# Binding an exposed strand on a DUF4313 protein

This site on the DUF4313 domain-containing protein from Agathobacter rectalis poses a mixed chemical problem. A strand and its adjoining loop expose both hydrophobic side chains and polar backbone, with charged residues nearby. A binder has to cover the nonpolar surface while replacing the hydrogen bonds of the water it displaces.

Target sequence: MERKEEVLEYDSSIEGKMEVVIDVSFYRQTKNLRLIMNKKDGEIIWGYGDMTAELGYVLPKYCAYLDVERFPDIEKFVVENGIGVFTGLQKTIGNVIYPMYLFNEMILAKISEDGLAEYENKGCDHFGK

The starting design is an 85-residue helical minibinder that meets the site mainly through helices 3 and 4.

Starting binder: MSPEEYRRRSRFLTDDQIEAVTEAARKYMTDEEIEEVIAEYDEAPFAHIELLRVYAKKAFEAGNLVEDLIEQSAINRRLNNKYFN

Modelled complex:
Amino acid sequence: MERKEEVLEYDSSIEGKMEVVIDVSFYRQTKNLRLIMNKKDGEIIWGYGDMTAELGYVLPKYCAYLDVERFPDIEKFVVENGIGVFTGLQKTIGNVIYPMYLFNEMILAKISEDGLAEYENKGCDHFGK
Amino acid sequence: MSPEEYRRRSRFLTDDQIEAVTEAARKYMTDEEIEEVIAEYDEAPFAHIELLRVYAKKAFEAGNLVEDLIEQSAINRRLNNKYFN
């Protein structure tokens, strides 16, 4: 069994502290960065949900909206682990304001080296030029 | 675009937001380096993102990543919240 995943602590105001591992991927339509949070319960890994939100707009490489509606504590988690930085850009859909984060490629490589490689090879290469 | 145009021209960012990221970049970049980044872009939001990306890379290389990103995210959030008092 491979131990290639970085285990992080997610401090949910709703469910308490839990261990998570993050998969790095991308969305098929937009090719935007997709980060998938998985709950680790001992040896068992359970899908928890996309921490990114796919809003249908092509974003700059390494950027993604965070799903703050589903995960109210996700910005704190991302920032405190150095995974990304709030860009100041945001998008309102209905009553939810989705913040755009720029993710750190050096940290993403630690989190999921294979997933980041797939993203860099097949995902978004839009730099806004 | 020119640095003057970048500072003036934003459809999605305020002058304060643009200046905050420019100031963050100055911690690790000369004004000439910042101007080179801005010159490659036709739209202010993308120049803004690229400045943040270079800043984060330099912060990582300097061993300051987590501290710098916490501070910059807080600044950027505070500037957004000015419009929702």

All structures and outcomes here come from computational prediction, not from an assay. Each round makes two mutations in the incumbent, the best binder so far, and is judged against it.

## The charged edges and the face of helix 3

Round 1 makes R53Q and R77S. Binder R53 rests on target L102 and forms a salt bridge with E105, while binder R77 lies against target F86 and pairs with E75. In this variant, predicted recognition of the target is far poorer. No reliable bound arrangement emerges. Losing both salt bridges and their supporting packing is a plausible cause, though the two mutations cannot be separated.

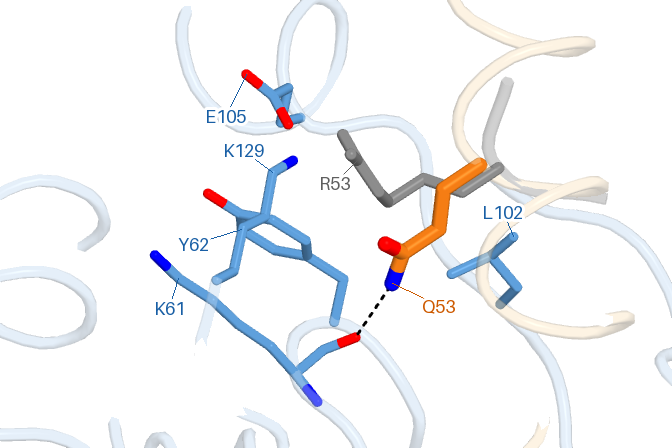
R53Q near target Y62, L102 and E105, with the old side chain gray, the new one orange and target residues blue. Each close-up shows one of several predicted models, with close polar atoms joined by dashes; the text follows the consensus of the predictions, so the two can differ.

Round 2 tries I49M and S73M. Binder I49 sits among target P60, C63, T87 and L89; binder S73 touches target V79 and hydrogen bonds to the F86 backbone. The pair is a large setback for predicted binding. M49 loses C63, and M73 keeps V79 but cannot make the hydrogen bond. Long methionines may fit poorly where compact side chains sat.

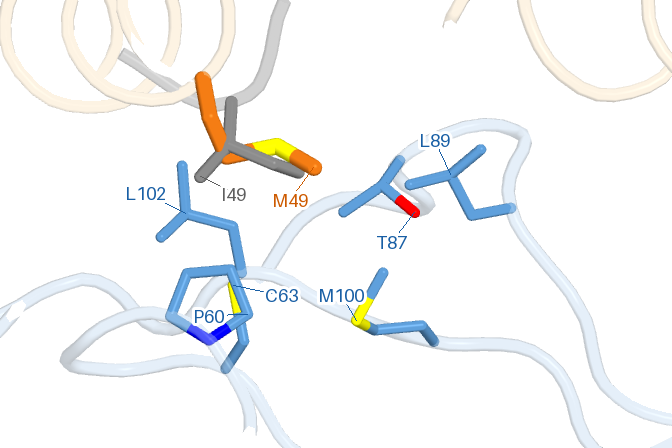
I49M beside target P60, C63, T87 and L89.

Round 3 brings F46W and F60I. Binder F46 covers target P60, H126, F127 and G128, and binder F60 leans on target M106. Once these are made, the modelled interaction is severely undermined. W46 retains only P60 and F127. I60 adds target N104, but binder K57 leaves M106. Both replacements are hydrophobic, so shape probably matters at one or both positions.

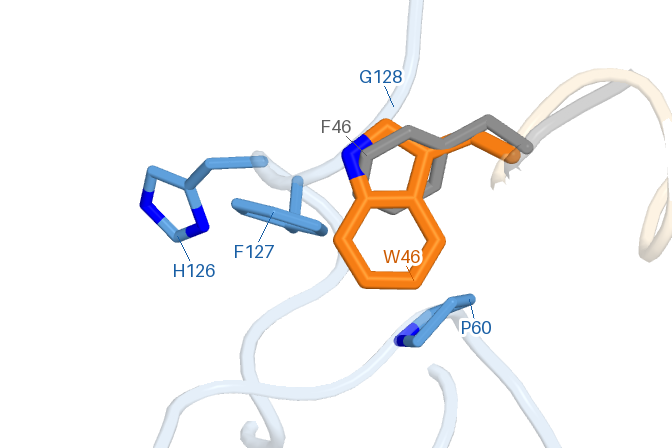
F46W with target P60, H126, F127 and G128.

Round 4 combines F46E, at that same loop patch, with L52F, where the leucine rests on target V85 and T87. Should the binder carry both, its predicted affinity falls sharply. E46 holds only F127. F52 adds target L102, while binder Q72 loses target V85. A carboxylate is likely a poor cover for the patch, and the larger ring may disturb neighboring packing.

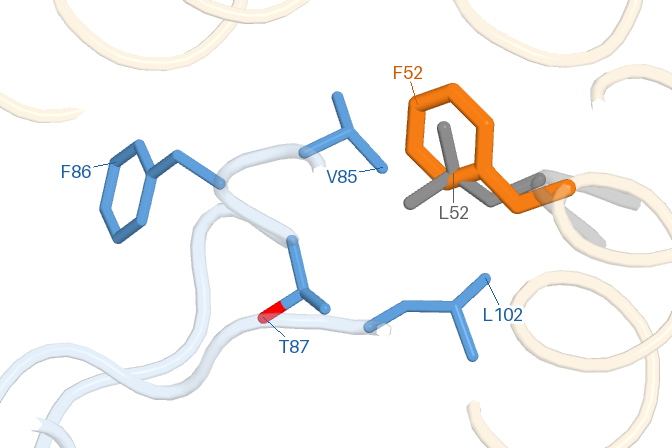
L52F over target V85, F86, T87 and L102.

Round 5 makes K57Q and F60V, changing two binder residues that lie against target M106. Computed recognition is much poorer. Q57 finds no lasting contact, although V60 still reaches M106. The methionine probably benefits from the broad cover of a ring and the hydrocarbon stem of a lysine together.

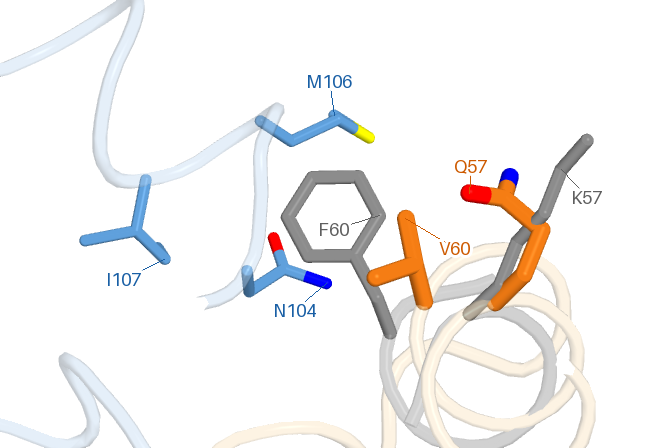
F60V and K57Q near target N104, M106 and I107.

## Helix 4 and the central strand

Round 6 tries L65S and N80L. Binder L65 touches target N104 and I107. Binder N80 packs against target F86 and G88 and hydrogen bonds to Q90 and the G88 backbone. The change is a major setback for predicted binding, and the complex has no dependable pose. Leucine cannot replace the amide's hydrogen bonds and serine offers little packing, so either could contribute.

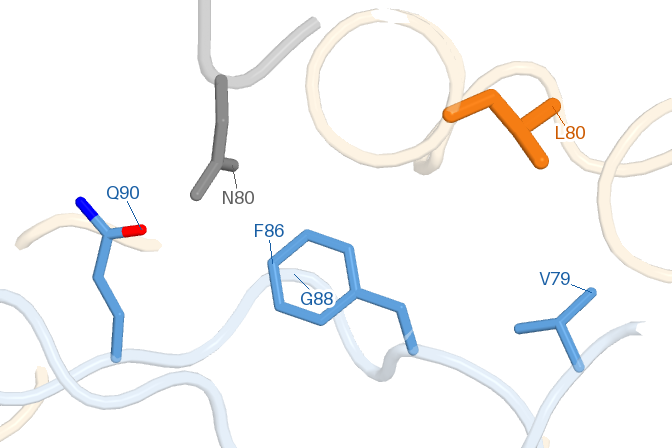
N80L, laid onto the earlier design's pose, with target V79, F86, G88 and Q90.

Round 7 pairs A56T with R77Y. Binder A56 only grazes target N104 and M106, whereas R77 has the salt bridge to target E75 and contact with F86. The modelled interaction is badly weakened. T56 remains marginal. Y77 hydrogen bonds to target E75 and Y101 but leaves F86, and binder N80 stops packing on target G88. Neutral hydrogen bonds may be a poor exchange for the charge pair, though threonine could share the blame.

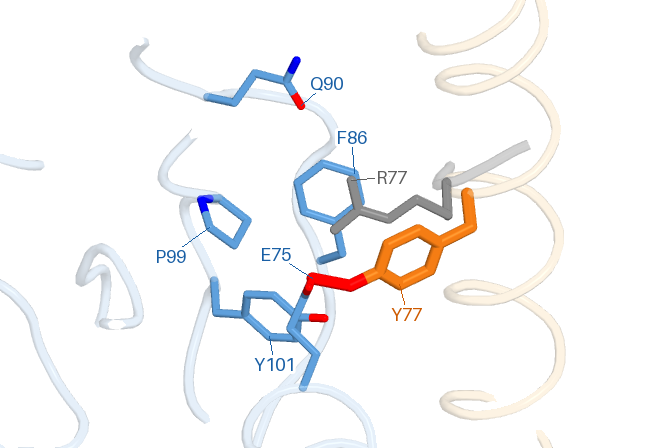
R77Y among target E75, F86, Q90 and Y101.

Round 8 makes L52I, at the contact with target V85 and T87, and F84Y, where the ring just brushes target Q90. With both, predicted affinity falls. I52 trades V85 and T87 for target L102, while Y84 settles against Q90. Branching closer to the backbone may keep position 52 from reaching the strand.

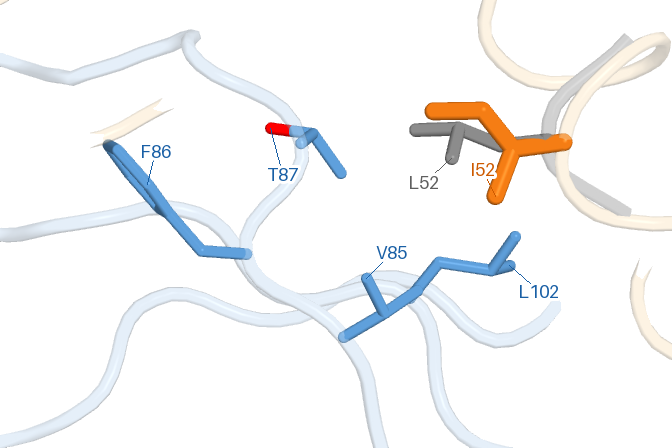
L52I with target V85, F86, T87 and L102.

Round 9 introduces V66K and Q72M. Binder V66 hardly reaches target E80 and G82, and binder Q72 lies on target V85. Predicted recognition is better, and this variant becomes the incumbent. K66 hydrogen bonds to the backbone of target E80 and packs against N81, while M72 stays on V85. Lysine's reach and a more hydrophobic partner for the valine could each help.

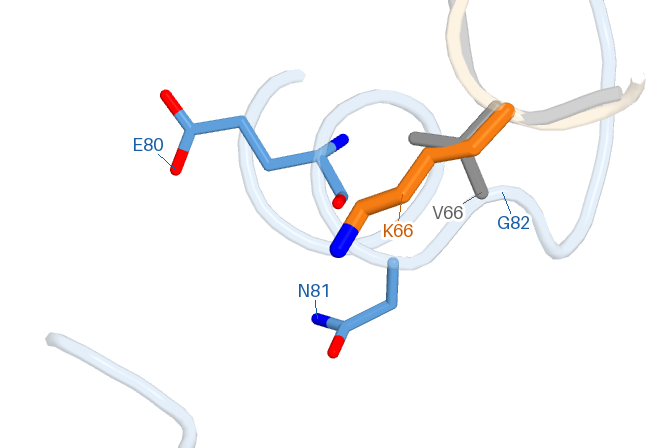
V66K beside target E80, N81 and G82.

## Helices 1 and 3 against the target loops

Round 10 tries F46E with A56M, replacing the ring on the target's P60 and H126–G128 patch and the alanine that skims target N104. Together they are a setback for predicted binding. M56 reaches target V85, L102 and N104, but E46 again keeps only F127, and binder E40 and Y41 lose their hold on the target loop ending at K129. The repeated retreat suggests that glutamate suits this patch poorly.

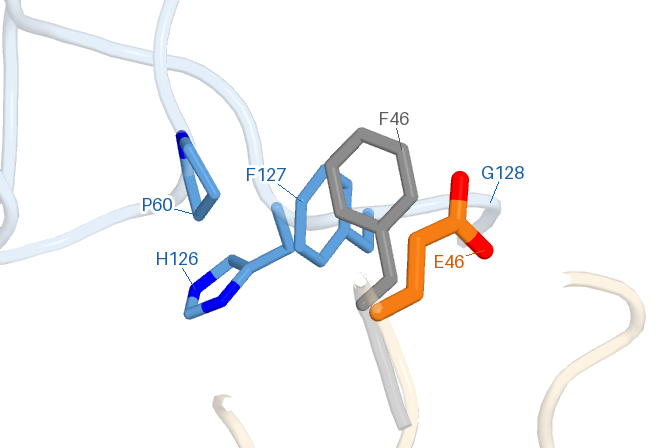
F46E with target P60, H126, F127 and G128.

Round 11 combines H48Y with A56M. Binder H48 hydrogen bonds to the backbone of target T87, and A56 has only its faint N104 contact. The computed interaction is greatly undermined. Y48 keeps the bond and adds packing on T87, M56 again meets target V85, L102 and N104, and binder F46 loses target G128. These mostly richer contacts do not explain the result, although methionine may crowd the helix against the target.

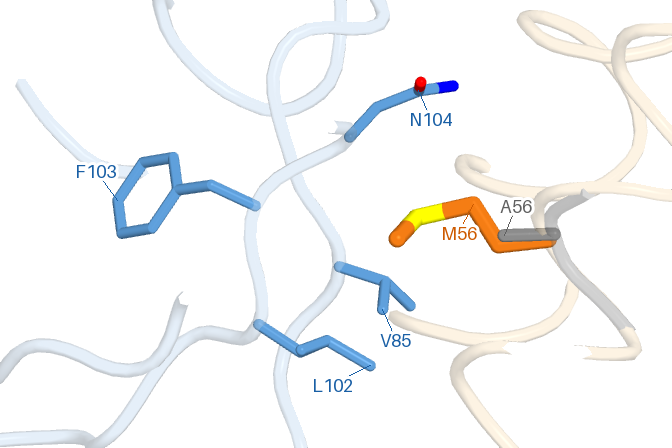
A56M facing target V85, L102, F103 and N104.

Round 12 makes Q17L and H48Y. In the incumbent, Q17 scarcely touches target G88, and H48 bonds to the target T87 backbone. With this pair, predicted affinity rises, and both mutations are carried forward. L17 covers target G88 and L89, taking over from binder L13. Y48 retains the backbone bond and packs on T87 and L89. The two probably give this loop better nonpolar cover. Since H48Y is tolerated here, A56M becomes the likelier problem in round 11.

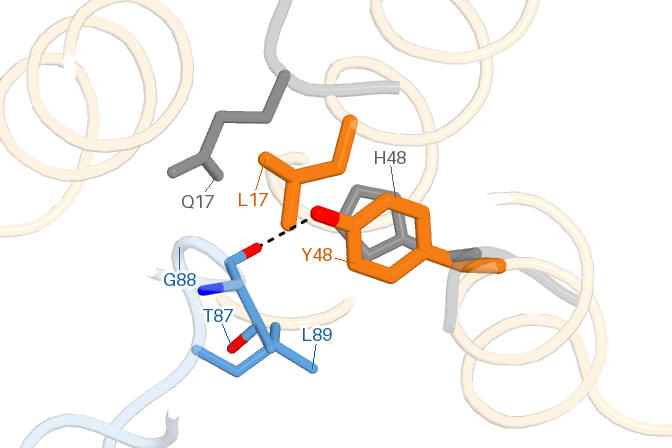
H48Y and Q17L around target T87, G88 and L89.

## The start and end of helix 4

Round 13 tries K66Y and L69N. Binder K66 bonds to the target E80 backbone, and binder L69 rests on target G84 and V85. Predicted recognition is intact, and the incumbent stays. Y66 lies against target N81 and G82, while N69 hydrogen bonds to the backbone of G82 and G84. One position trades a hydrogen bond for packing and the other does the reverse, which may roughly balance.

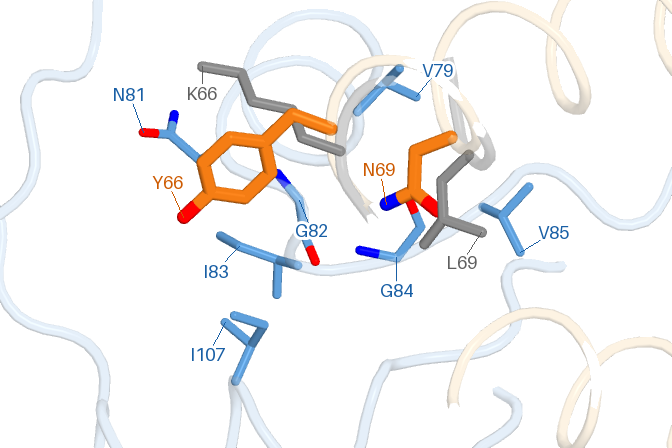
L69N and K66Y near target N81, G82, G84 and V85.

Round 14 brings L65Q, at the contact with target N104 and I107, and F84I, on the fringe of target Q90. The pair is neutral for predicted binding and is not kept. Q65 retains I107 and bonds to the target G82 backbone, while I84 stays peripheral. Position 65 seems to accept a polar residue of sufficient length, which shifts some suspicion in round 6 toward N80L.

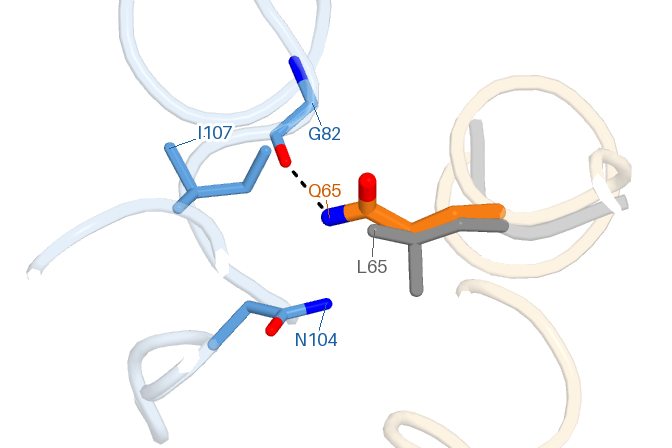
L65Q with target G82, N104 and I107.

## The loops and the strand backbone

Round 15 makes L17T and F84H. Binder L17 covers target G88 and L89, while F84 is only just in reach of target Q90. The modelled interaction is weakened. T17 has no persistent contact and H84 remains marginal. Binder Y48 loses target L89 and F46 loses target P60, despite new contacts from binder P3 and Y6. Threonine is probably too short and polar to cover the loop.

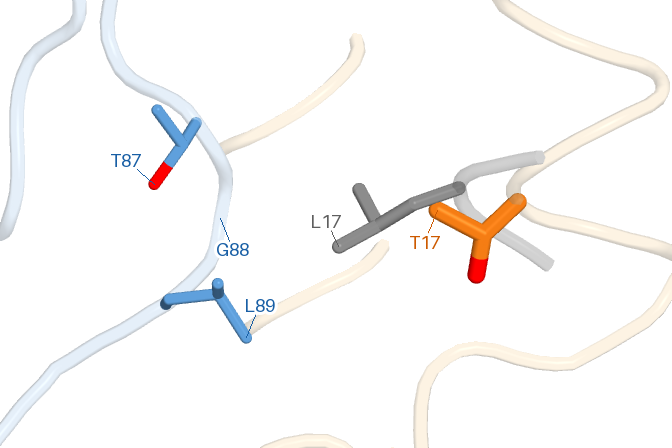
L17T near target T87, G88 and L89.

Round 16 pairs Y48S with L52F. Binder Y48 bonds to the target T87 backbone and packs on T87 and L89; binder L52 spans target V85, T87 and L102. Predicted affinity drops steeply, and no trustworthy pose is found. Serine likely cannot reach the loop, and phenylalanine may again overfill position 52.

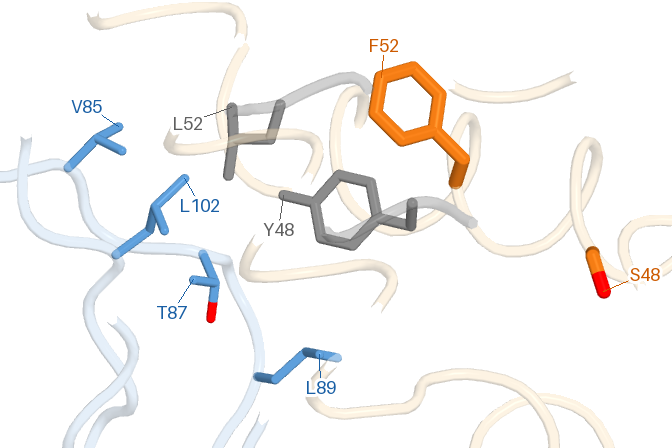
Y48S and L52F, laid onto the earlier design's pose, with target V85, T87, L89 and L102.

Round 17 tries Y41M and N76Q. Binder Y41 lies on target G128 and K129, and binder N76 bonds to the target F86 backbone while touching F86 and T87. Computed recognition is far poorer. M41 makes no stable contact. Q76 keeps the asparagine's contacts, but binder N80 loses packing on target G88 and L65 loses target N104. The extra methylene may nudge helix 4 out of place.

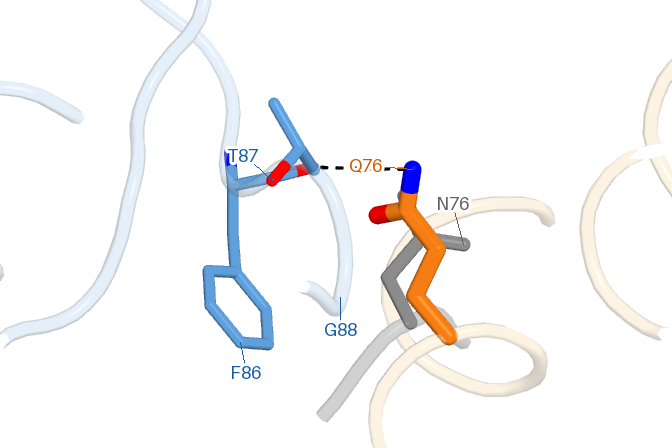
N76Q against target F86, T87 and G88.

Round 18 makes Y41K, at the contact with target G128 and K129, and S73G, removing the serine that touches target V79 and bonds to the F86 backbone. The change is neutral for predicted binding, so the incumbent stands. K41 only grazes target F127, G73 has little contact, and binder I70 and M72 lose target V79 and V85, respectively. These contacts appear dispensable here. That points toward N76Q in round 17, and toward bulk at position 73 or I49M in round 2.

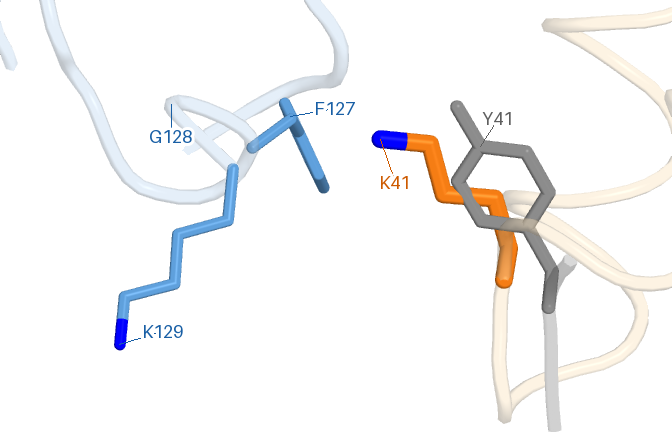
Y41K near target F127, G128 and K129.

## What the target asks of a binder

The best design is the round 12 variant, carrying Q17L, H48Y, V66K and Q72M. It has a confidently modelled interface and is predicted to bind far better than the start.

Final binder: MSPEEYRRRSRFLTDDLIEAVTEAARKYMTDEEIEEVIAEYDEAPFAYIELLRVYAKKAFEAGNLKEDLIEMSAINRRLNNKYFN

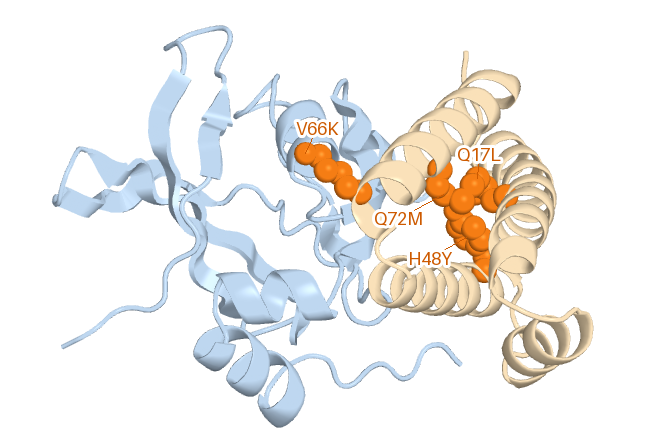
The final complex, with the target pale blue, the binder pale orange and the side chains that differ from the start as orange spheres.

Because mutations come in pairs, preferences at single positions are inferences. Along the target's V85–Q90 stretch, the predictions favor short amides at binder positions 76 and 80 to satisfy the backbone, and a tyrosine at 48 that both bonds and packs. Around these they favor fitted hydrophobic cover: binder L17 on target G88 and L89, I49 near target P60 and C63, and L52 and M72 on target V85.

At the edges, they favor phenylalanines at binder positions 46 and 60, with K57 helping to cover target M106, and arginines at 53 and 77 facing target E105 and E75. Binder K66 reaches the backbone of target E80, although positions 41, 65, 66, 69 and 84 each accept some substitution.

The predictions argue against enlarging the small residues at 56 and 73, lengthening N76, reshaping L52, placing an acid at 46, or giving up the arginines. Added contacts alone do not reliably improve predicted binding.